Side-chain substitutions in a nanobody against a bacterial dTTP/UTP pyrophosphatase

The target was a bacterial dTTP/UTP pyrophosphatase, an enzyme that hydrolyses these nucleoside triphosphates. The binder was a nanobody of 126 residues.

Target sequence: MSLILASGSPRRKELLAMICPEFSVITSEVDESAITAPTPAETALALATAKCKAVAKDHPEDVVIGCDTVVDCGGRIFGKPADRNAAVAMLRELSGKGHQVHTGVCVCKGDVCRSLVATSTVRFYPIEEAAIQAYVDTPEPYDKAGGYAIQGTAALFCEGIDGCYYNIMGLPVSRLARLLREFGI

Starting nanobody: EVQLVESGGGLVQAGDSLRLSCTASGRTSDILAMAWFRQAPGKEREFVSVIKLIFGITDYADSVRGRFSISADSAKNTVYLQMNSLKPEDTAVYYCAVDTGSRVRWRRSLDAYDHWGQGTQVTVSS

Here is the predicted structure of the unmutated complex.
């Protein structure tokens, strides 16, 4: 029995290593546009489940982890910005507000699956326009939901958080560790 | 694909310092860790040091701890090995290695790394 992470995220790889120091990374193509749900939290779980099961079907003797993280402001999902203008628009919308970060996690071995959704709240200060412009000129926004990395220089925008910090980075490590015990990990 | 270029090797005397560099190019966004290994004549390649890039965590082989320091400049996709108080036993070809995370393994092990540089010679005379 081995552990498979069905995510290419560098952050998730290092976060999972806190729980289990060795694992394989195997991803599969999932048509994310075909997956809809009533809320951002349910969307994160549906996507995590689809990613997990797409890999698990070919690895029935292994424990497979699927994962998806969304940024939710006002009930809307903020994805990765397509370009600089989108990154600016996202930060302007998040400025001076609280938003939520939901991570869905699905763990499967064969036909046995268990899942969770972890939610953290992030509060931003009002962000000066010059700070937004400077930030979007770095590479940080463009591979991250919501257009920012809490662990990077966008930490300076953050007034505070409620909930798991690591969930905001993309993996709720303590809750996942407890879930993985059910699979003998 | 990732390409690695090492530089900074040379001939020095015992007690001297030397700084190695390794610059990554290509698909560098997936790199989780950058490491140095070395191979002395007639010996197996051995772990020297690693830096894990997400959290900036470093590790060192016992034989170099306190004398060598690894650091990274993410803007340049470059890792450095500062080697102080060099000894003749540090003579080796030094190899840069990267882990892009297709599989996560213990970072002191050779099999944790999927791309390797050509190596740079360090010679420490007594």
């Amino acid at each position: 029995m081995s552990l498979i992470l069905a995510s290419g995220s560098p952050r998730r790889k290092e976060l999972l290593a806190m729980i289990c120091p060795e694992f394989s990374v195997i991803t599969s193509e999932v048509d994310e546009s075909a997956i809809t749900a009533p809320t951002p939290a349910e969307t994160a779980l549906a996507l995590a489940t689809a990613k997990c099961k797409a890999v698990a079907k070919d690895h029935p003797e292994d424990v497979v982890i699927g994962c998806d993280t969304v940024v939710d402001c006002g009930g809307r999902i903020f994805g990765k910005p397509a370009d600089r203008n989108a990154a600016v628009a996202m930060l302007r919308e998040l400025s001076g507000k609280g938003h939520q970060v939901h991570t869905g996690v699905c763990v499967c071995k064969g036909d046995v699956c268990r899942s969770l959704v972890a939610t953290s709240t992030v509060r931003f200060y009002p962000i000066e326009e010059a700070a937004i412009q400077a930030y979007v000129d770095t590479p940080e926004p463009y591979d991250k939901a919501g257009g920012y990395a809490i662990q990077g220089t966008a930490a300076l925008f953050c007034e505070g958080i409620d909930g798991c910090y690591y969930n905001i980075m993309g993996l709720p490590v303590s809750r996942l560790a407890r879930l993985l015990r059910e699979f003998g990990i | 694909e990732v390409q690695l270029v090492e530089s900074g090797g040379g001939l020095v005397q015992a007690g001297d310092s030397l700084r190695l560099s390794c610059t990554a190019s290509g698909r560098t966004s997936d790199i989780l860790a950058m490491a140095w290994f070395r191979q002395a004549p007639g010996k197996e390649r051995e772990f020297v040091s690693v830096i894990k890039l997400i959290f900036g965590i470093t590790d060192y082989a016992d034989s170099v701890r306190g004398r060598f320091s690894i650091s990274a400049d993410s803007a340049k996709n470059t890792v450095y090995l500062q080697m102080n108080s060099l000894k003749p036993e540090d003579t080796a070809v030094y190899y840069c290695a990267v882990d892009t995370g297709s599989r996560v393994r213990w970072r002191r092990s050779l099999d944790a790394y999927d791309h390797w540089g050509q190596g740079t010679q360090v010679t420490v005379s007594s």

The site on the target comprised helical residues (P10, R11, K13, E14, L15, A17, M18, Y166 and M169), a loop (P21, E22 and F23) and a strand (S24 and V25). Residues are numbered sequentially along each chain, without an antibody numbering scheme.

All structures and binding outcomes described here were computed, not measured. Each variant carried one substitution in the nanobody and was compared with the parent sequence, meaning the best design up to that point.

Variant 1. F55Y added a hydroxyl to a CDR2 ring that lay against target L15, M18 and M169. The main point about F55Y was that it weakened the predicted interaction. No reliable pose emerged, so its contacts were unknown. A hydroxyl among leucine and methionine side chains may have lost water without gaining a hydrogen-bond partner.

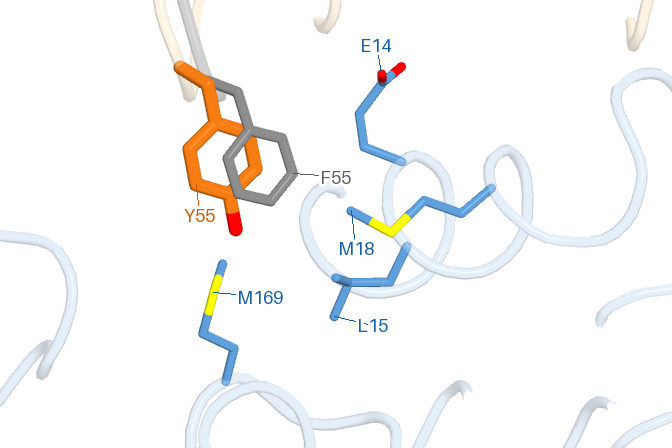
F55Y laid onto the parent's pose near target E14, L15, M18 and M169, with the old side chain gray, the new one orange and target residues blue. In every panel, a dashed line is a polar contact in that particular model; the discussion ignores those that don't recur across predictions.

Variant 2. G101F replaced a CDR3 glycine whose backbone hydrogen-bonded to target K13. It left the modelled hold on the target looser than that of the parent sequence. The complex could not be modelled with confidence. Glycine permits close approach and unusual backbone angles, and a large ring may have denied the loop either.

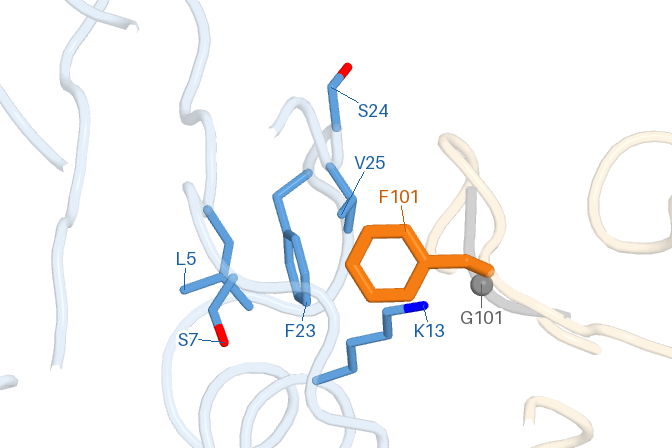
G101F laid onto the parent's pose, with target K13, F23, S24 and V25 among the residues drawn.

Variant 3. R105F exchanged a CDR3 arginine, which rested against target E22, for an aromatic residue. Following R105F, the nanobody was predicted to bind less tightly. Its placement was uncertain. Although the arginine had formed no salt bridge, its positive charge probably suited the acidic neighbour better than a neutral ring did.

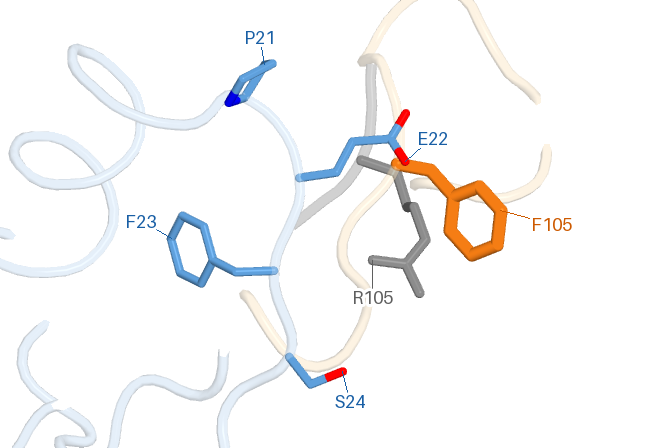
R105F laid onto the parent's pose beside target P21, E22, F23 and S24.

Variant 4. L32I altered a CDR1 leucine that nestled against target P10, K13 and E14. The substitution weakened the computed interaction, and no dependable pose was found. Isoleucine is as large as leucine but branches nearer the backbone, which suggested that shape mattered here as well as hydrophobicity.

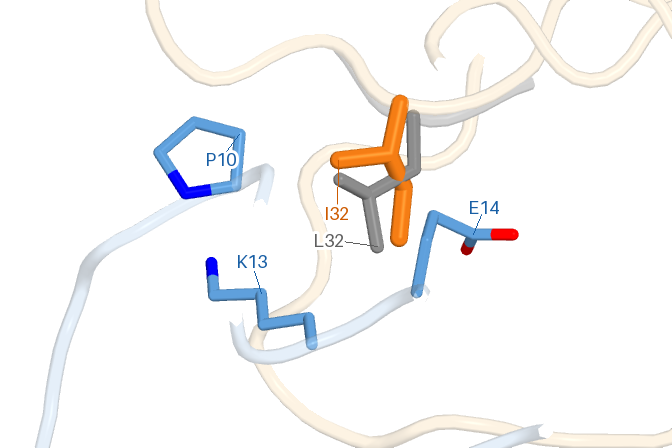
L32I with target P10, K13 and E14.

Variant 5. L32F put a ring in place of the same leucine, again facing target P10, K13 and E14. It left the predicted hold looser, with no convincing arrangement of the two proteins. Taken with L32I, this suggested a space that fitted leucine better than either a differently branched or a larger side chain.

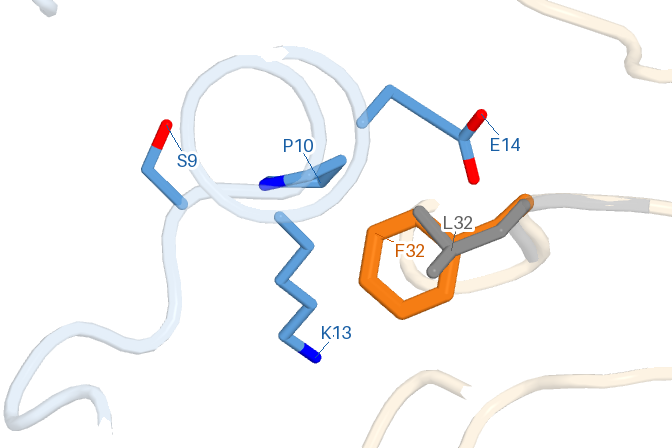
L32F laid onto the parent's pose near target S9, P10, K13 and E14.

Variant 6. D30F replaced a CDR1 aspartate that only grazed target P10. Following D30F, the nanobody was expected to bind less tightly than the parent sequence. The pose was again unreliable, and the loss of so marginal a contact did not explain the result.

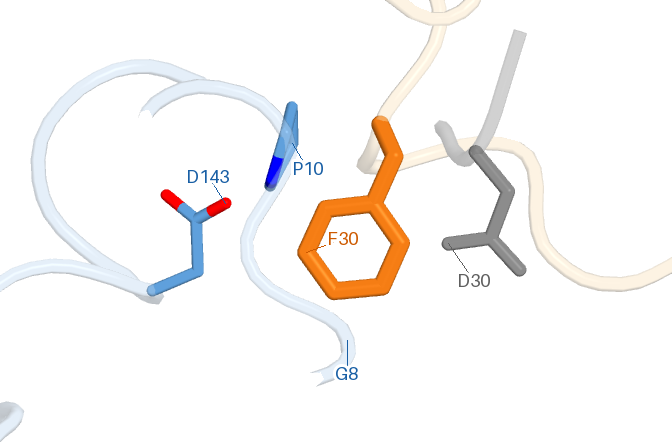
D30F with target G8, P10 and D143.

Variant 7. S109R lengthened a CDR3 serine that had no consistent contact with the target. Its effect was to strengthen the predicted interaction, and the variant became the parent sequence. The arginine formed a salt bridge with target E22. A long, positively charged side chain could apparently reach a carboxylate that serine could not.

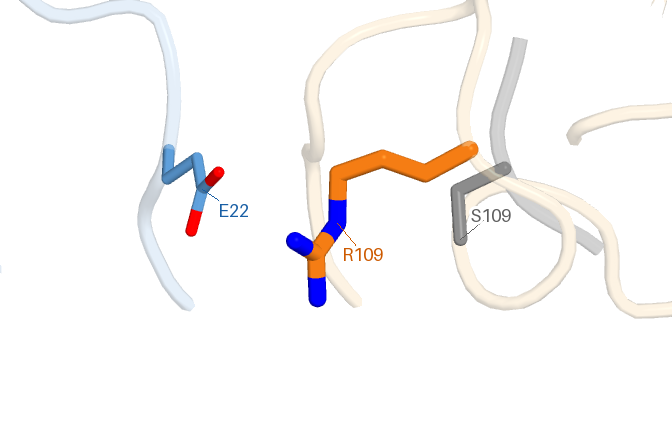
S109R with target E22.

Variant 8. K52R exchanged one basic residue for another in CDR2, where the lysine had just brushed target E14. It left the modelled hold tighter and was carried forward alongside S109R. R52 made a salt bridge with E14. Elsewhere, nanobody F55 gained contact with E14, and W106 gained a backbone hydrogen bond to target E22. Since the charge was unchanged, the benefit probably came from arginine's longer reach and its flat guanidinium group, which pairs well with a carboxylate.

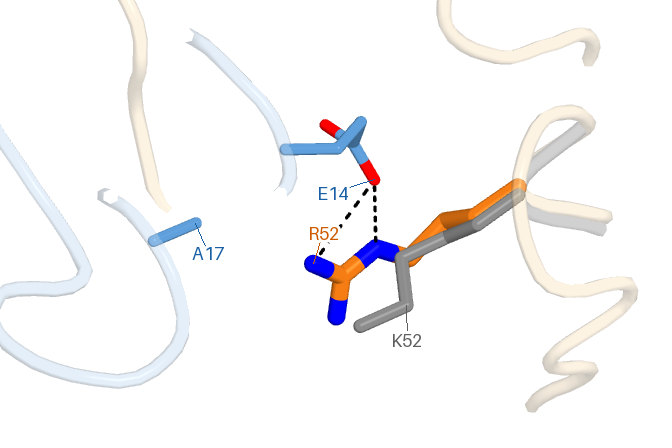
K52R with target E14 and A17.

Variant 9. R109Y replaced the CDR3 arginine, which in the current parent sequence made only glancing contact with target E22. Following R109Y, the nanobody was predicted to bind far less tightly. Tyrosine touched E22 just as lightly, so the contacts did not account for the drop. Because arginine outperformed both serine and tyrosine, a positive charge near E22 may have helped even without a persistent salt bridge.

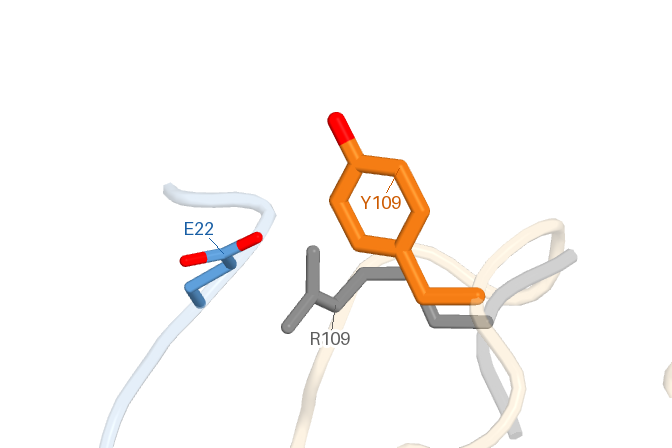
R109Y with target E22.

Variant 10. D30Y placed a polar aromatic residue in CDR1, where the aspartate still skimmed target P10. The substitution weakened the predicted interaction. Tyrosine remained at the fringe of P10, and the contacts offered no explanation. As with D30F, the cost may have lain in losing the acid or in accommodating a ring.

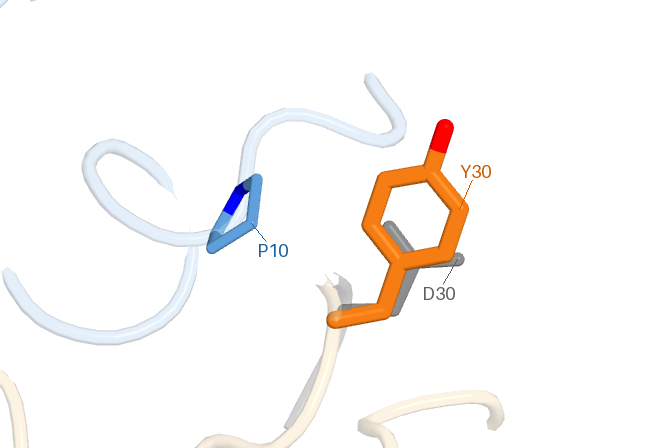
D30Y with target P10.

Variant 11. W106F reduced a CDR3 tryptophan that lay against target P21 and E22 and hydrogen-bonded to E22 through both backbone and side chain. It left the computed hold tighter, and the variant became the parent sequence. Phenylalanine kept the packing and the backbone bond but lost the side-chain bond. That bond was evidently dispensable, and the smaller ring may have fitted the target loop more easily.

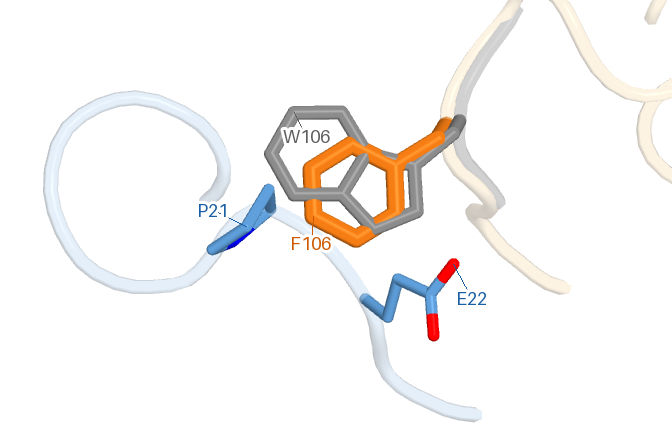
W106F with target P21 and E22.

Variant 12. R52Q substituted a neutral amide for the CDR2 arginine that formed a salt bridge with target E14. Following R52Q, the nanobody was expected to bind much less tightly. Glutamine lay against E14 and hydrogen-bonded to it. Nanobody I54 gained contact with target R11, and T100 a backbone hydrogen bond to K13. However, F55 lost its contact with E14, and F106 its backbone bond to E22. A neutral hydrogen bond seemed a poor replacement for the charged pair, whose loss may also have shifted the pose.

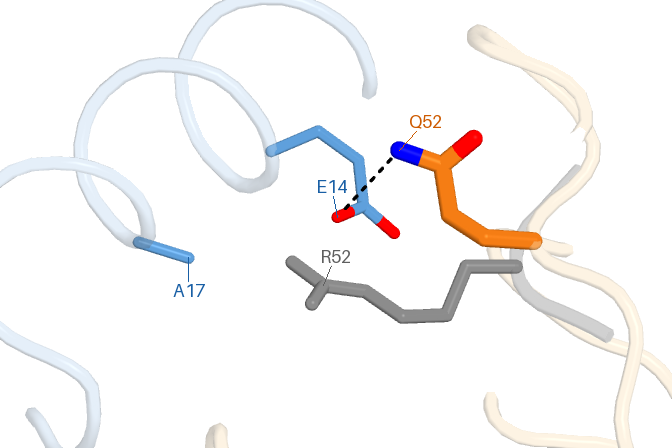
R52Q with target E14 and A17.

Variant 13. R107P replaced a CDR3 arginine that also formed a salt bridge with target E14. The consequence was a greatly weakened predicted interaction, without a trustworthy pose. Proline both removed the charge and constrained the backbone. Either could have been responsible, and this variant did not separate them.

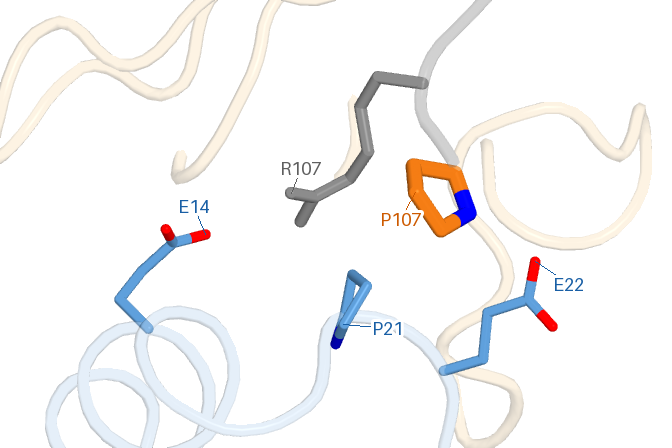
R107P with target E14, P21 and E22.

Variant 14. D30E extended the CDR1 aspartate at the edge of target P10 by one methylene. It left the modelled hold about as it was, and the parent sequence was retained. Glutamate likewise only grazed P10, while nanobody T100 gained a backbone hydrogen bond to target K13 with no evident benefit. Alongside D30F and D30Y, this suggested that the position preferred an acidic or non-aromatic side chain but tolerated a little extra length.

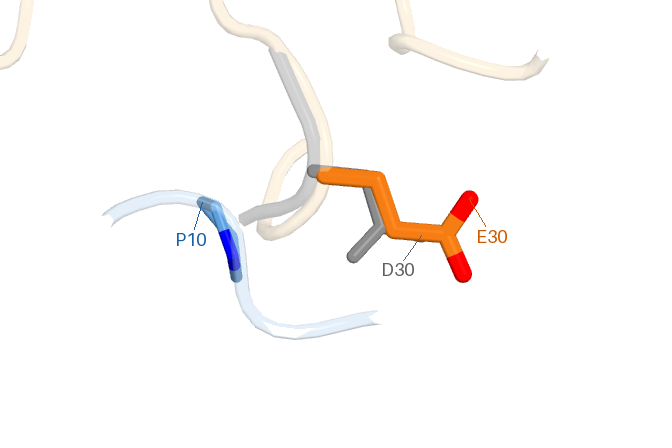
D30E with target P10.

Variant 15. R52I put a branched hydrocarbon in place of the CDR2 arginine paired with target E14. Following R52I, the nanobody was predicted to bind far less tightly, and no credible pose was obtained. Isoleucine could offer the carboxylate neither charge nor a side-chain hydrogen bond. The comparison with lysine, glutamine and isoleucine implied that this position needed both positive charge and arginine's geometry.

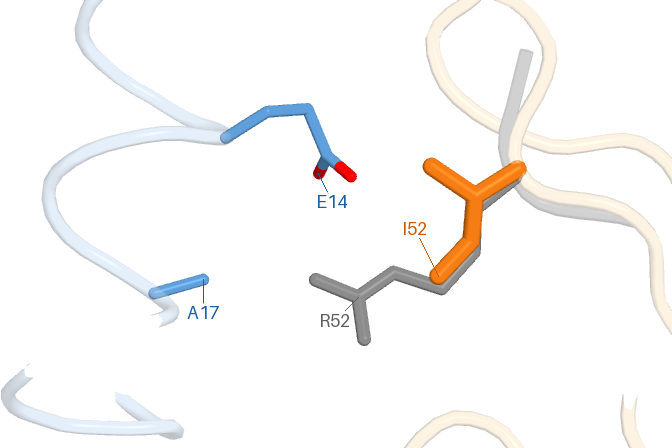
R52I laid onto the parent's pose near target E14 and A17.

The best design overall was variant 11, which combined S109R, K52R and W106F. It was predicted to bind far better than the starting nanobody, and its interface was modelled with confidence.

Final nanobody: EVQLVESGGGLVQAGDSLRLSCTASGRTSDILAMAWFRQAPGKEREFVSVIRLIFGITDYADSVRGRFSISADSAKNTVYLQMNSLKPEDTAVYYCAVDTGSRVRFRRRLDAYDHWGQGTQVTVSS

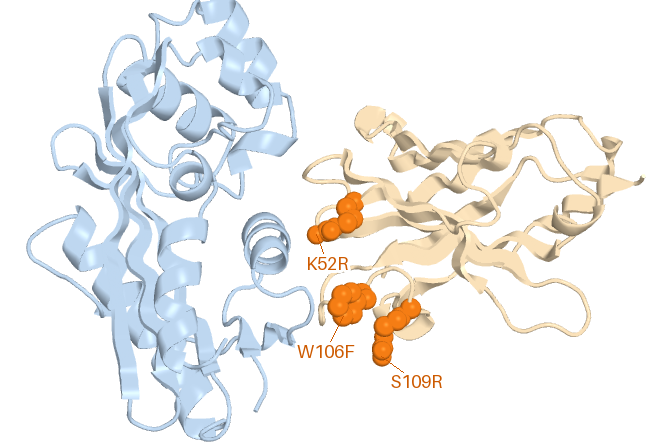
The whole final complex, with the target pale blue, the nanobody pale orange and the side chains that differ from the start as orange spheres.

The predictions favored a binder that met the target's glutamates with arginine. Target E14 was central, forming salt bridges with nanobody R52 and R107 while L32, I54 and F55 packed around it. Near target E22, arginine was preferred at nanobody positions 105 and 109, although neither made a firm contact in the final model.

They also favored hydrophobic side chains of particular shapes: leucine at 32 against target P10, K13 and E14; phenylalanine at 55 against L15, M18, Y166 and M169; and phenylalanine over tryptophan at 106 against P21 and E22. The CDR3 backbone supplied the rest. Nanobody S102 and V104 paired with the backbone of target V25 and F23, while G101 bonded to K13 and F106 to E22.

The changes to avoid, by these predictions, were neutral replacements for the arginines at 52, 105 and 109, proline at 107, a hydroxyl on the ring at 55, isoleucine or phenylalanine at 32, and aromatic bulk at 30 or 101.